User: The target is the DUF5615 family PIN-like protein from Thermomicrobium sp.

Target sequence: MQRTAGSPHVLAFLRDESAPKPLADWLERRGHRVVSLTELLPPGSPDDAVVAVAAREALIVLTCDQHFRDRQRHQHVAFLVLDIRPPQELIAIMERVVELIEAHSSWCQRNDHPFRATLTRNKYTVCR

Starting nanobody, with both chains numbered sequentially: QVQLVESGGGLVQAGGSLRLSCAASESLSSIFEIGWFRQAPGPEREFVATIRRNGGLTYYRNSVKGRFTISRDNAKNTVYLQMNNMKPEDTAVYYCAAEKKGKYALTSPFPYWGQGTQVTVSS

The predicted pose of the binder on its target:
Amino acid sequence: MQRTAGSPHVLAFLRDESAPKPLADWLERRGHRVVSLTELLPPGSPDDAVVAVAAREALIVLTCDQHFRDRQRHQHVAFLVLDIRPPQELIAIMERVVELIEAHSSWCQRNDHPFRATLTRNKYTVCR
Amino acid sequence: QVQLVESGGGLVQAGGSLRLSCAASESLSSIFEIGWFRQAPGPEREFVATIRRNGGLTYYRNSVKGRFTISRDNAKNTVYLQMNNMKPEDTAVYYCAAEKKGKYALTSPFPYWGQGTQVTVSS
Repeated sequence: MQRTAGSPHVLAFLRDESAPKPLADWLERRGHRVVSLTELLPPGSPDDAVVAVAAREALIVLTCDQHFRDRQRHQHVAFLVLDIRPPQELIAIMERVVELIEAHSSWCQRNDHPFRATLTRNKYTVCR
Repeated sequence: QVQLVESGGGLVQAGGSLRLSCAASESLSSIFEIGWFRQAPGPEREFVATIRRNGGLTYYRNSVKGRFTISRDNAKNTVYLQMNNMKPEDTAVYYCAAEKKGKYALTSPFPYWGQGTQVTVSS
């Protein structure tokens, strides 16, 4: 039995309201999965609830809130923080780095390491 | 090693319905995510629908949302894909696939695959 011939590489994200719907749509067209935070939690839910559901459901928190990394540095949560200005360039920047993001996720799986990264216009940073 | 066996494929007319089954060799509670991919002639296999163990969170390819429903029966260790209002573009070999571990929000690539079942939608 061939286990992995033709198998797609698929990520699963939990997006908050700061991550715009066109980005979610773009990720889904590429074959990734995106869940809106409001599908899982009431509006205004505290960060602890967001972290808990992301961990339980094995989702990468996708957010444009650049302070998320600092607020959650002591939590065991996967995230991709986007600090891209102007926000109109978000998808274009993602297009340039999506293969790097996918390769990074494969490394995390192989090494039993949570996916943690920040992305600006000019830099993709793997976070510990 | 998880073994997956698909059944329920066949020929259906456009607008019709078909239900696929995927029997797993292990309890569904030990499988983090399980679901369906398909391969039409030419392109790579594409995601169709999956269901996660905890919470029952479901994912669907946009083109099948509202027409296809994934569900599970834990007592039978079986996952179902109910396909309604089928279209000729749904013609493909449908594969059941599973990911046993979902640690660190990674679900790819799926390591366990069934042998596939042919679904053909005629005009």

Model: All structures and binding outcomes here are predicted from computer models, not measured.

User: Would A105→S, in the binder's CDR3, count as affinity-maturing?

Model: No, it erodes predicted affinity. Neither the starting design nor this mutant docks convincingly, so contacts cannot say why the added hydroxyl hurts.

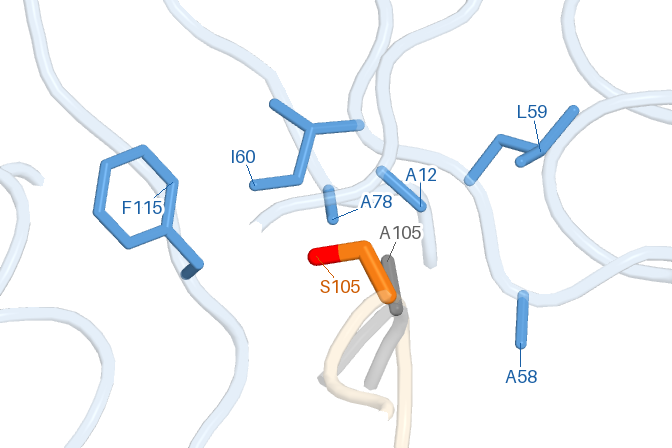
A105→S near target L59, I60 and F115, with the old side chain gray, the new one orange and target residues blue. Each close-up shows one of several predicted models, with close polar atoms joined by dashes; the description keeps to bonds found in a majority of the models.

User: Would the binder bind better or worse after R52→V in CDR2?

Model: Worse, the prediction says. A long, positive side chain becomes short and hydrophobic, but neither version has a reliable placement to interpret.

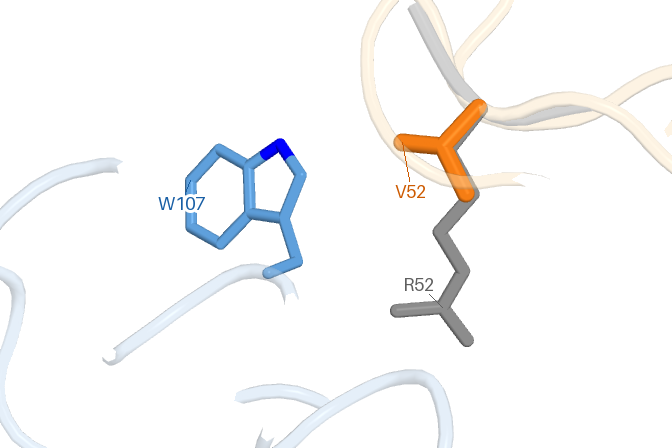
R52→V near target W107, with the old binder laid onto the new pose.

User: Judge G102→I + Y104→K in CDR3: does binding drop?

Model: Yes, it is predicted to drop. The loop trades a flexible glycine for bulk and a ring for a charge. Docking stays uncertain, and neither mutation can be singled out.

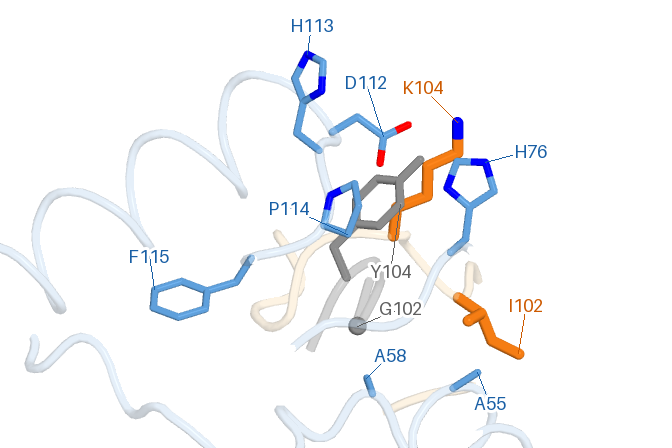
G102→I + Y104→K near target H76, D112 and P114.

User: Would Y59→F + Y104→F mature affinity?

Model: Yes, predicted affinity rises greatly, and a well-defined complex emerges. Binder F59 in CDR2 rests against target R33 and V35, while binder F104 meets target D112, H113 and P114. Shedding a hydroxyl may make a ring easier to bury, though this mutant cannot show which site matters. It becomes the baseline.

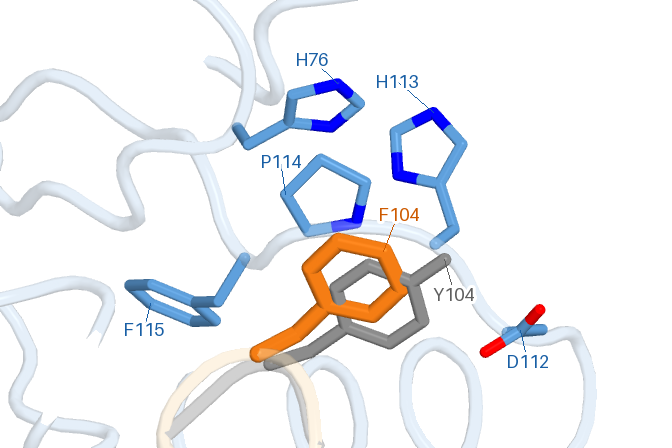
Y104→F beside target D112, H113 and P114.

User: Is binding better or worse after L106→T in CDR3?

Model: Better in the model, so it joins the baseline. The leucine lies against target S105, whereas the smaller, polar threonine lies against target Q109. Binder E99 gains a hydrogen bond to that glutamine and binder W113 reaches target S7, while binder E44 loses its contacts with target R3, including a salt bridge. The benefit may come from this wider resettling.

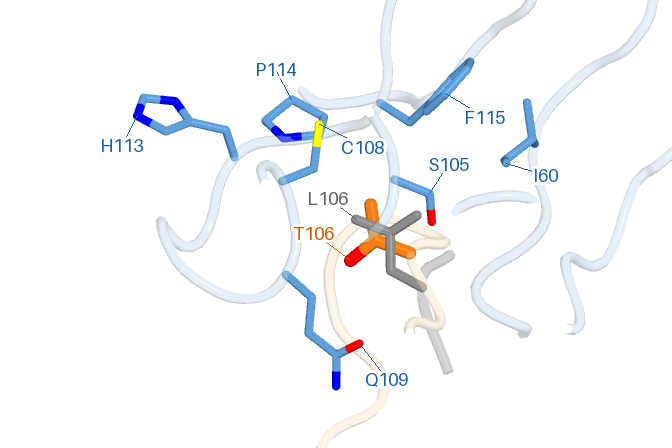
L106→T near target S105, Q109 and F115.

User: Judge F104→Y: does binding drop?

Model: No, it holds steady in the prediction, and the baseline keeps F104. Tyrosine retains the contacts with target D112, H113 and P114 and adds H76. Since the hydroxyl is tolerated here, the earlier leap probably owes more to Y59→F.

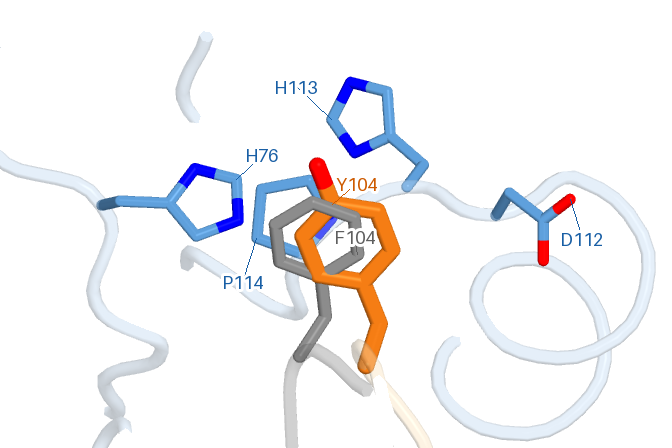
F104→Y among target H76, D112, H113 and P114.

User: Would L57→Y in CDR2 be affinity-maturing?

Model: No, it severely erodes predicted affinity. Binder L57 sits against target L59. Tyrosine instead reaches target V35 and L40 and hydrogen-bonds to E39, while binder F110 loses target V10. The new contacts apparently cannot compensate, perhaps because the larger ring disturbs the fit.

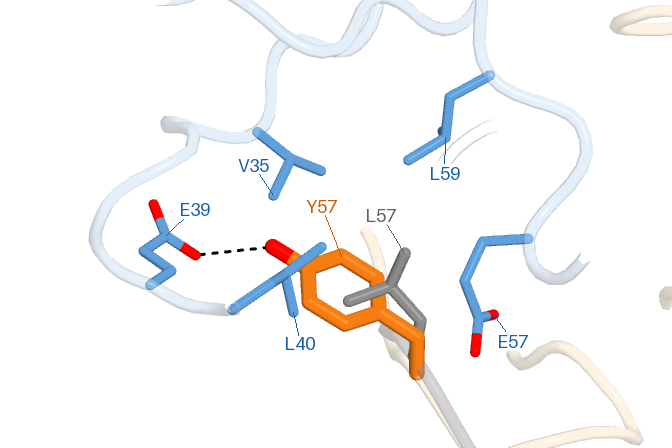
L57→Y near target V35, E39, L40 and L59.

User: Better or worse after N54→D + P109→E?

Model: Better, as modelled, and both enter the baseline. In CDR2, binder N54 hydrogen-bonds to the backbone of target R56, whereas aspartate only grazes target E57. In CDR3, binder E109 keeps proline's contact with target S7, adds H9 and hydrogen-bonds to target S106. Its backbone, now with the NH that proline lacks, bonds to target Q109. Binder S108 also pairs backbones with target V10, although binder F104 loses target H113 and binder A105 loses target I60. The contacts point toward E109, but the mutations arrive together.

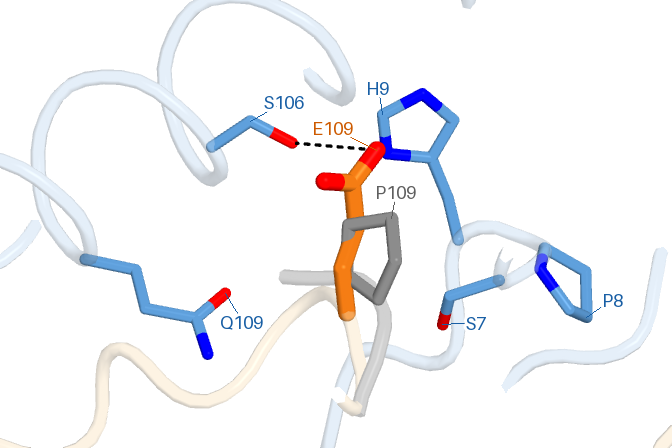
P109→E beside target S7, H9, S106 and Q109.

User: Judge S108→T in CDR3: does binding drop?

Model: No, predicted binding is about level, so serine stays. Binder S108 hydrogen-bonds to target H9 and S106, while threonine bonds to target S105 instead. Both keep their backbone bonds with target V10 and Q109, which may matter more than the hydroxyl's partner.

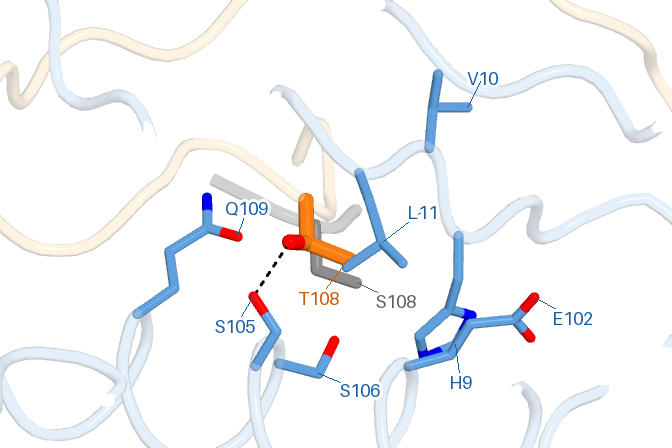
S108→T among target H9, V10, S105 and S106.

User: Would R52→V mature affinity on the current baseline?

Model: No, predicted affinity falls steeply. Binder R52 hydrogen-bonds to the backbone of target E57 and A58. Valine makes no lasting contact, and the binder docks differently. The arginine seems to be an anchor, despite lying near the like charge of target R33.

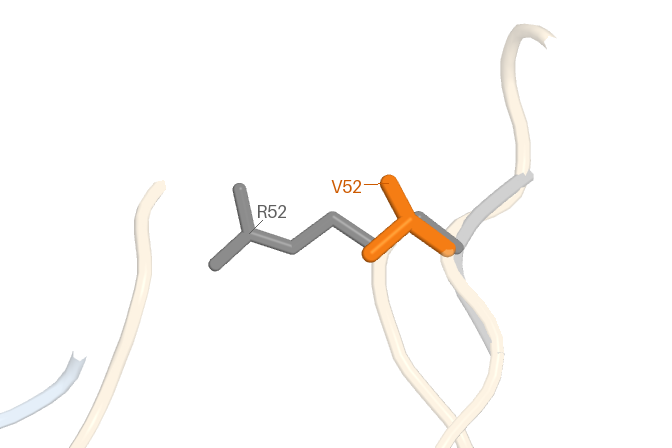
R52→V with the old binder laid onto the new pose and no target residue close enough to draw.

User: Would binding be better or worse after E109→S?

Model: Worse, by the prediction. Serine keeps the backbone bond to target Q109 and adds a side-chain bond to it, but loses target S7, H9 and S106. A backbone NH therefore seems to be only part of the benefit, with glutamate's reach contributing too.

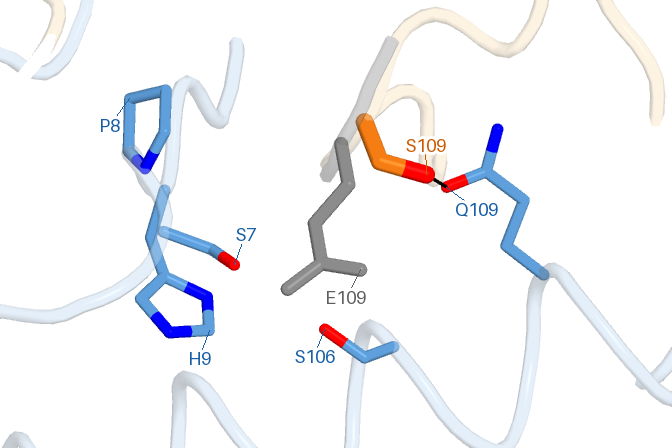
E109→S near target S7, H9, S106 and Q109.

User: Judge S108→E: does binding drop?

Model: Yes, it drops sharply in the model. Glutamate keeps serine's bonds to target H9 and S106, adds one to S105 and presses against L11, but the backbone pairing with target V10 disappears. The longer side chain may push the two backbones apart.

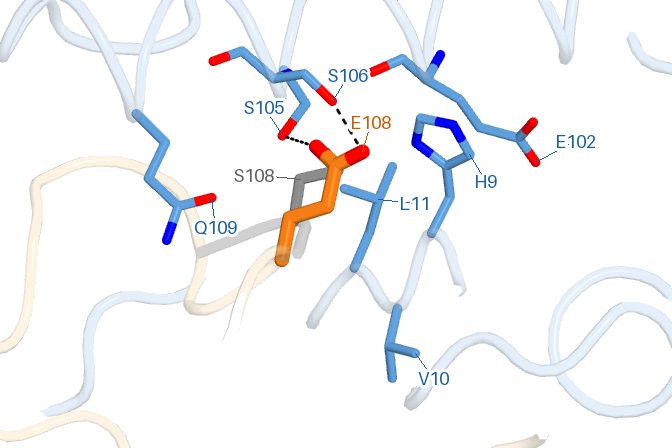
S108→E among target H9, V10, L11 and S106.

User: Would F59→Y + S108→T be affinity-maturing?

Model: No, predicted affinity is far lower. Binder T108 makes the same contacts as when it was tolerated alone, which implicates Y59. That tyrosine still meets target R33 and V35 and adds target L59, so no lost contact of its own explains the fall. Burying a hydroxyl without a partner is a plausible cost.

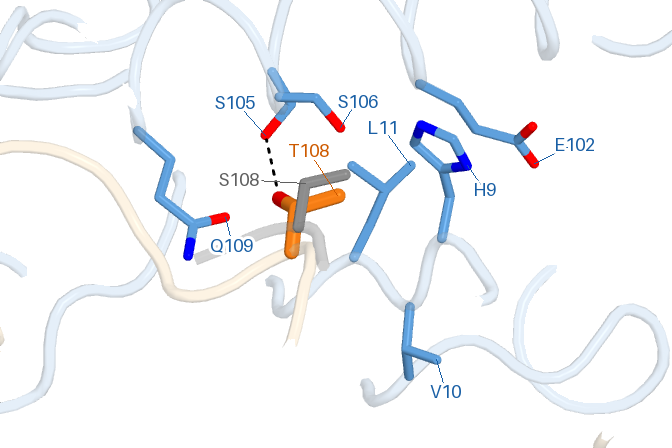
S108→T beside target H9, V10 and S105.

User: Better or worse after F104→L + S108→Q?

Model: Worse, it is predicted. Binder L104 touches target D112 and P114, as phenylalanine does. Binder Q108 preserves the pairing with target V10 and adds contact with target L11. The contacts reveal no clear cause, and either the lost ring or the longer side chain could be responsible.

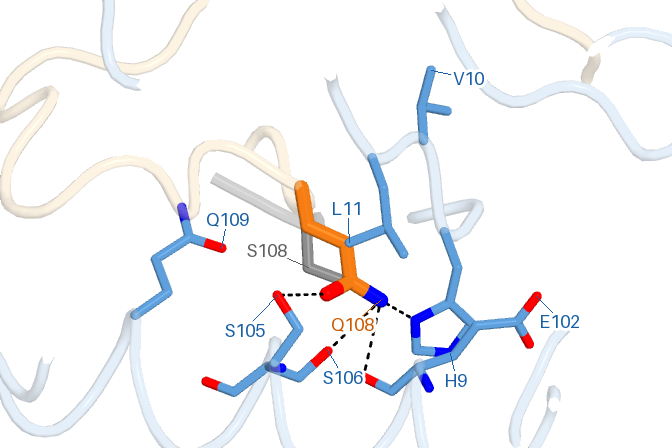
S108→Q among target V10, L11, S105 and S106.

User: Judge L57→M + F104→L: does binding drop?

Model: Yes, computed binding plunges, and the binder no longer docks reliably. In the baseline, binder L57 lies against target E57 and L59, and binder F104 against target D112 and P114. The previous mutant stays docked with L104, so suspicion falls on the more flexible methionine, though it is not tested alone.

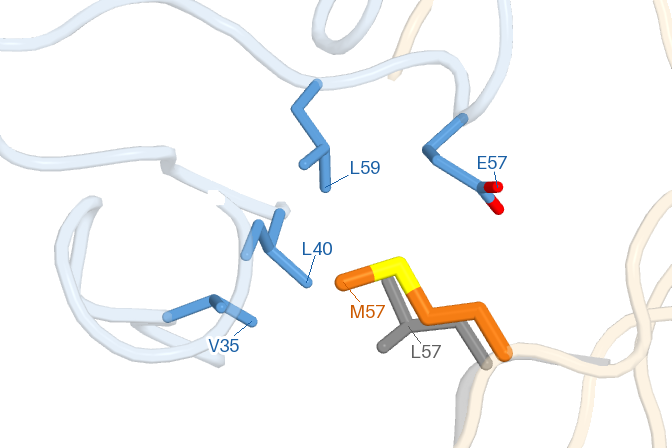
L57→M near target V35, E57 and L59.

User: Would F59→Y + E109→P mature affinity?

Model: No, it erodes predicted affinity badly, leaving no dependable docking. Restoring these starting residues returns the hydroxyl to the ring that meets target R33 and V35, and removes the groups that bond to target S106 and Q109. Both could contribute.

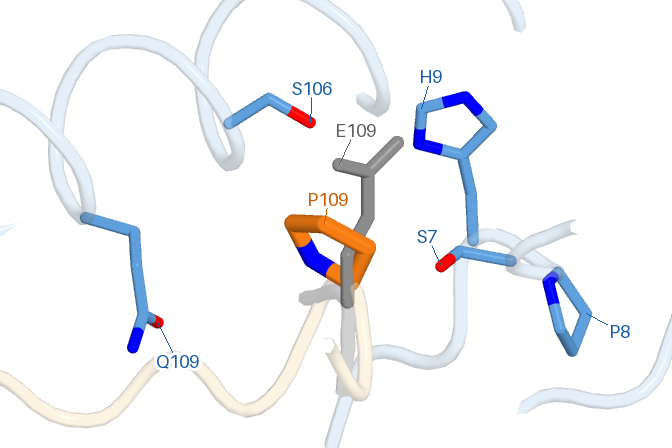
E109→P near target S7, H9, S106 and Q109.

User: Is binding better or worse after T106→L + S108→D?

Model: Neither, it is expected to be similar, and the baseline stands. Binder T106 only brushes target S105, Q109 and F115, whereas leucine settles against target I60 and F115. Binder D108 bonds to target H9 and S105 and, unlike the longer glutamate, preserves the pairing with target V10. A negative charge seems tolerable here, although the mutations could be offsetting each other.

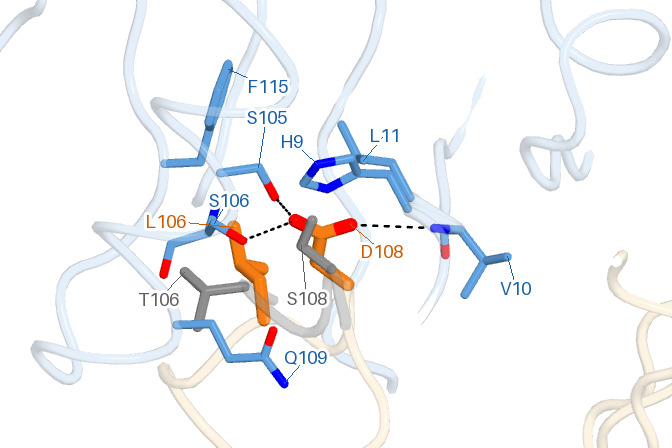
T106→L + S108→D near target H9, V10, S105 and F115.

User: Judge F104→S: does binding drop?

Model: Yes, the model has it dropping. Serine touches target Q109 but gives up D112 and P114, and binder L57 loses target L59. The small side chain probably cannot cover the surface that a ring does.

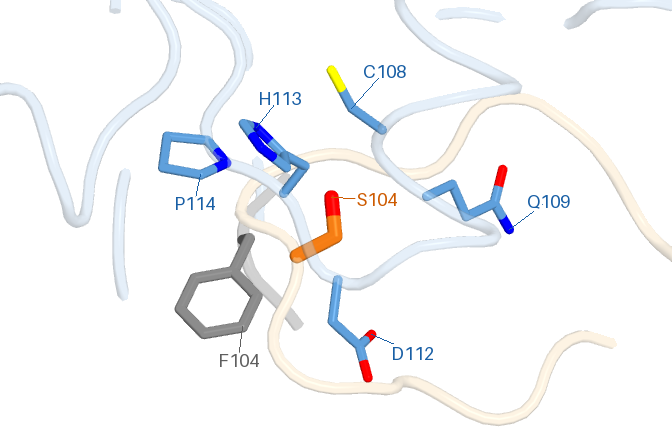
F104→S near target Q109, D112 and P114.

User: Which design comes out best, and what does this target want?

Model: The best carries N54→D + Y59→F + Y104→F + L106→T + P109→E. It docks with confidence and is predicted to bind far better than the start.

Final sequence: QVQLVESGGGLVQAGGSLRLSCAASESLSSIFEIGWFRQAPGPEREFVATIRRDGGLTFYRNSVKGRFTISRDNAKNTVYLQMNNMKPEDTAVYYCAAEKKGKFATTSEFPYWGQGTQVTVSS

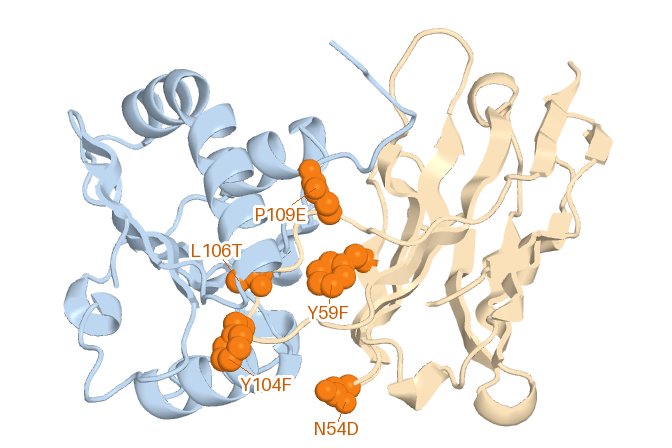
The final complex, with the target pale blue, the binder pale orange and side chains changed from the start as orange spheres.

In CDR2, the predictions favor phenylalanine at binder 59 against target R33 and V35, leucine at 57 against target E57 and L59, and arginine at 52 to bond with the backbone of target E57 and A58.

In CDR3, they favor an aromatic ring at binder 104 over target D112 and P114, a short polar residue at 108 that preserves backbone pairing with target V10, and glutamate at 109 to reach target S7, H9 and S106. The preference for threonine at binder 106 may depend on its neighbors, and D54 has no isolated benefit.

Positions never mutated also support the modelled interface. Binder E33 forms a salt bridge with target R33, and binder T50 hydrogen-bonds to it. Binder F32 meets target A58, while framework F37, F47 and W113 cover target P8 and V10.

The predictions argue against tyrosine at binder 57 or 59, valine at 52, serine at 104 or 109, glutamate at 108, and probably proline at 109. They also warn that extra side-chain contacts need not help when the existing fit is disturbed.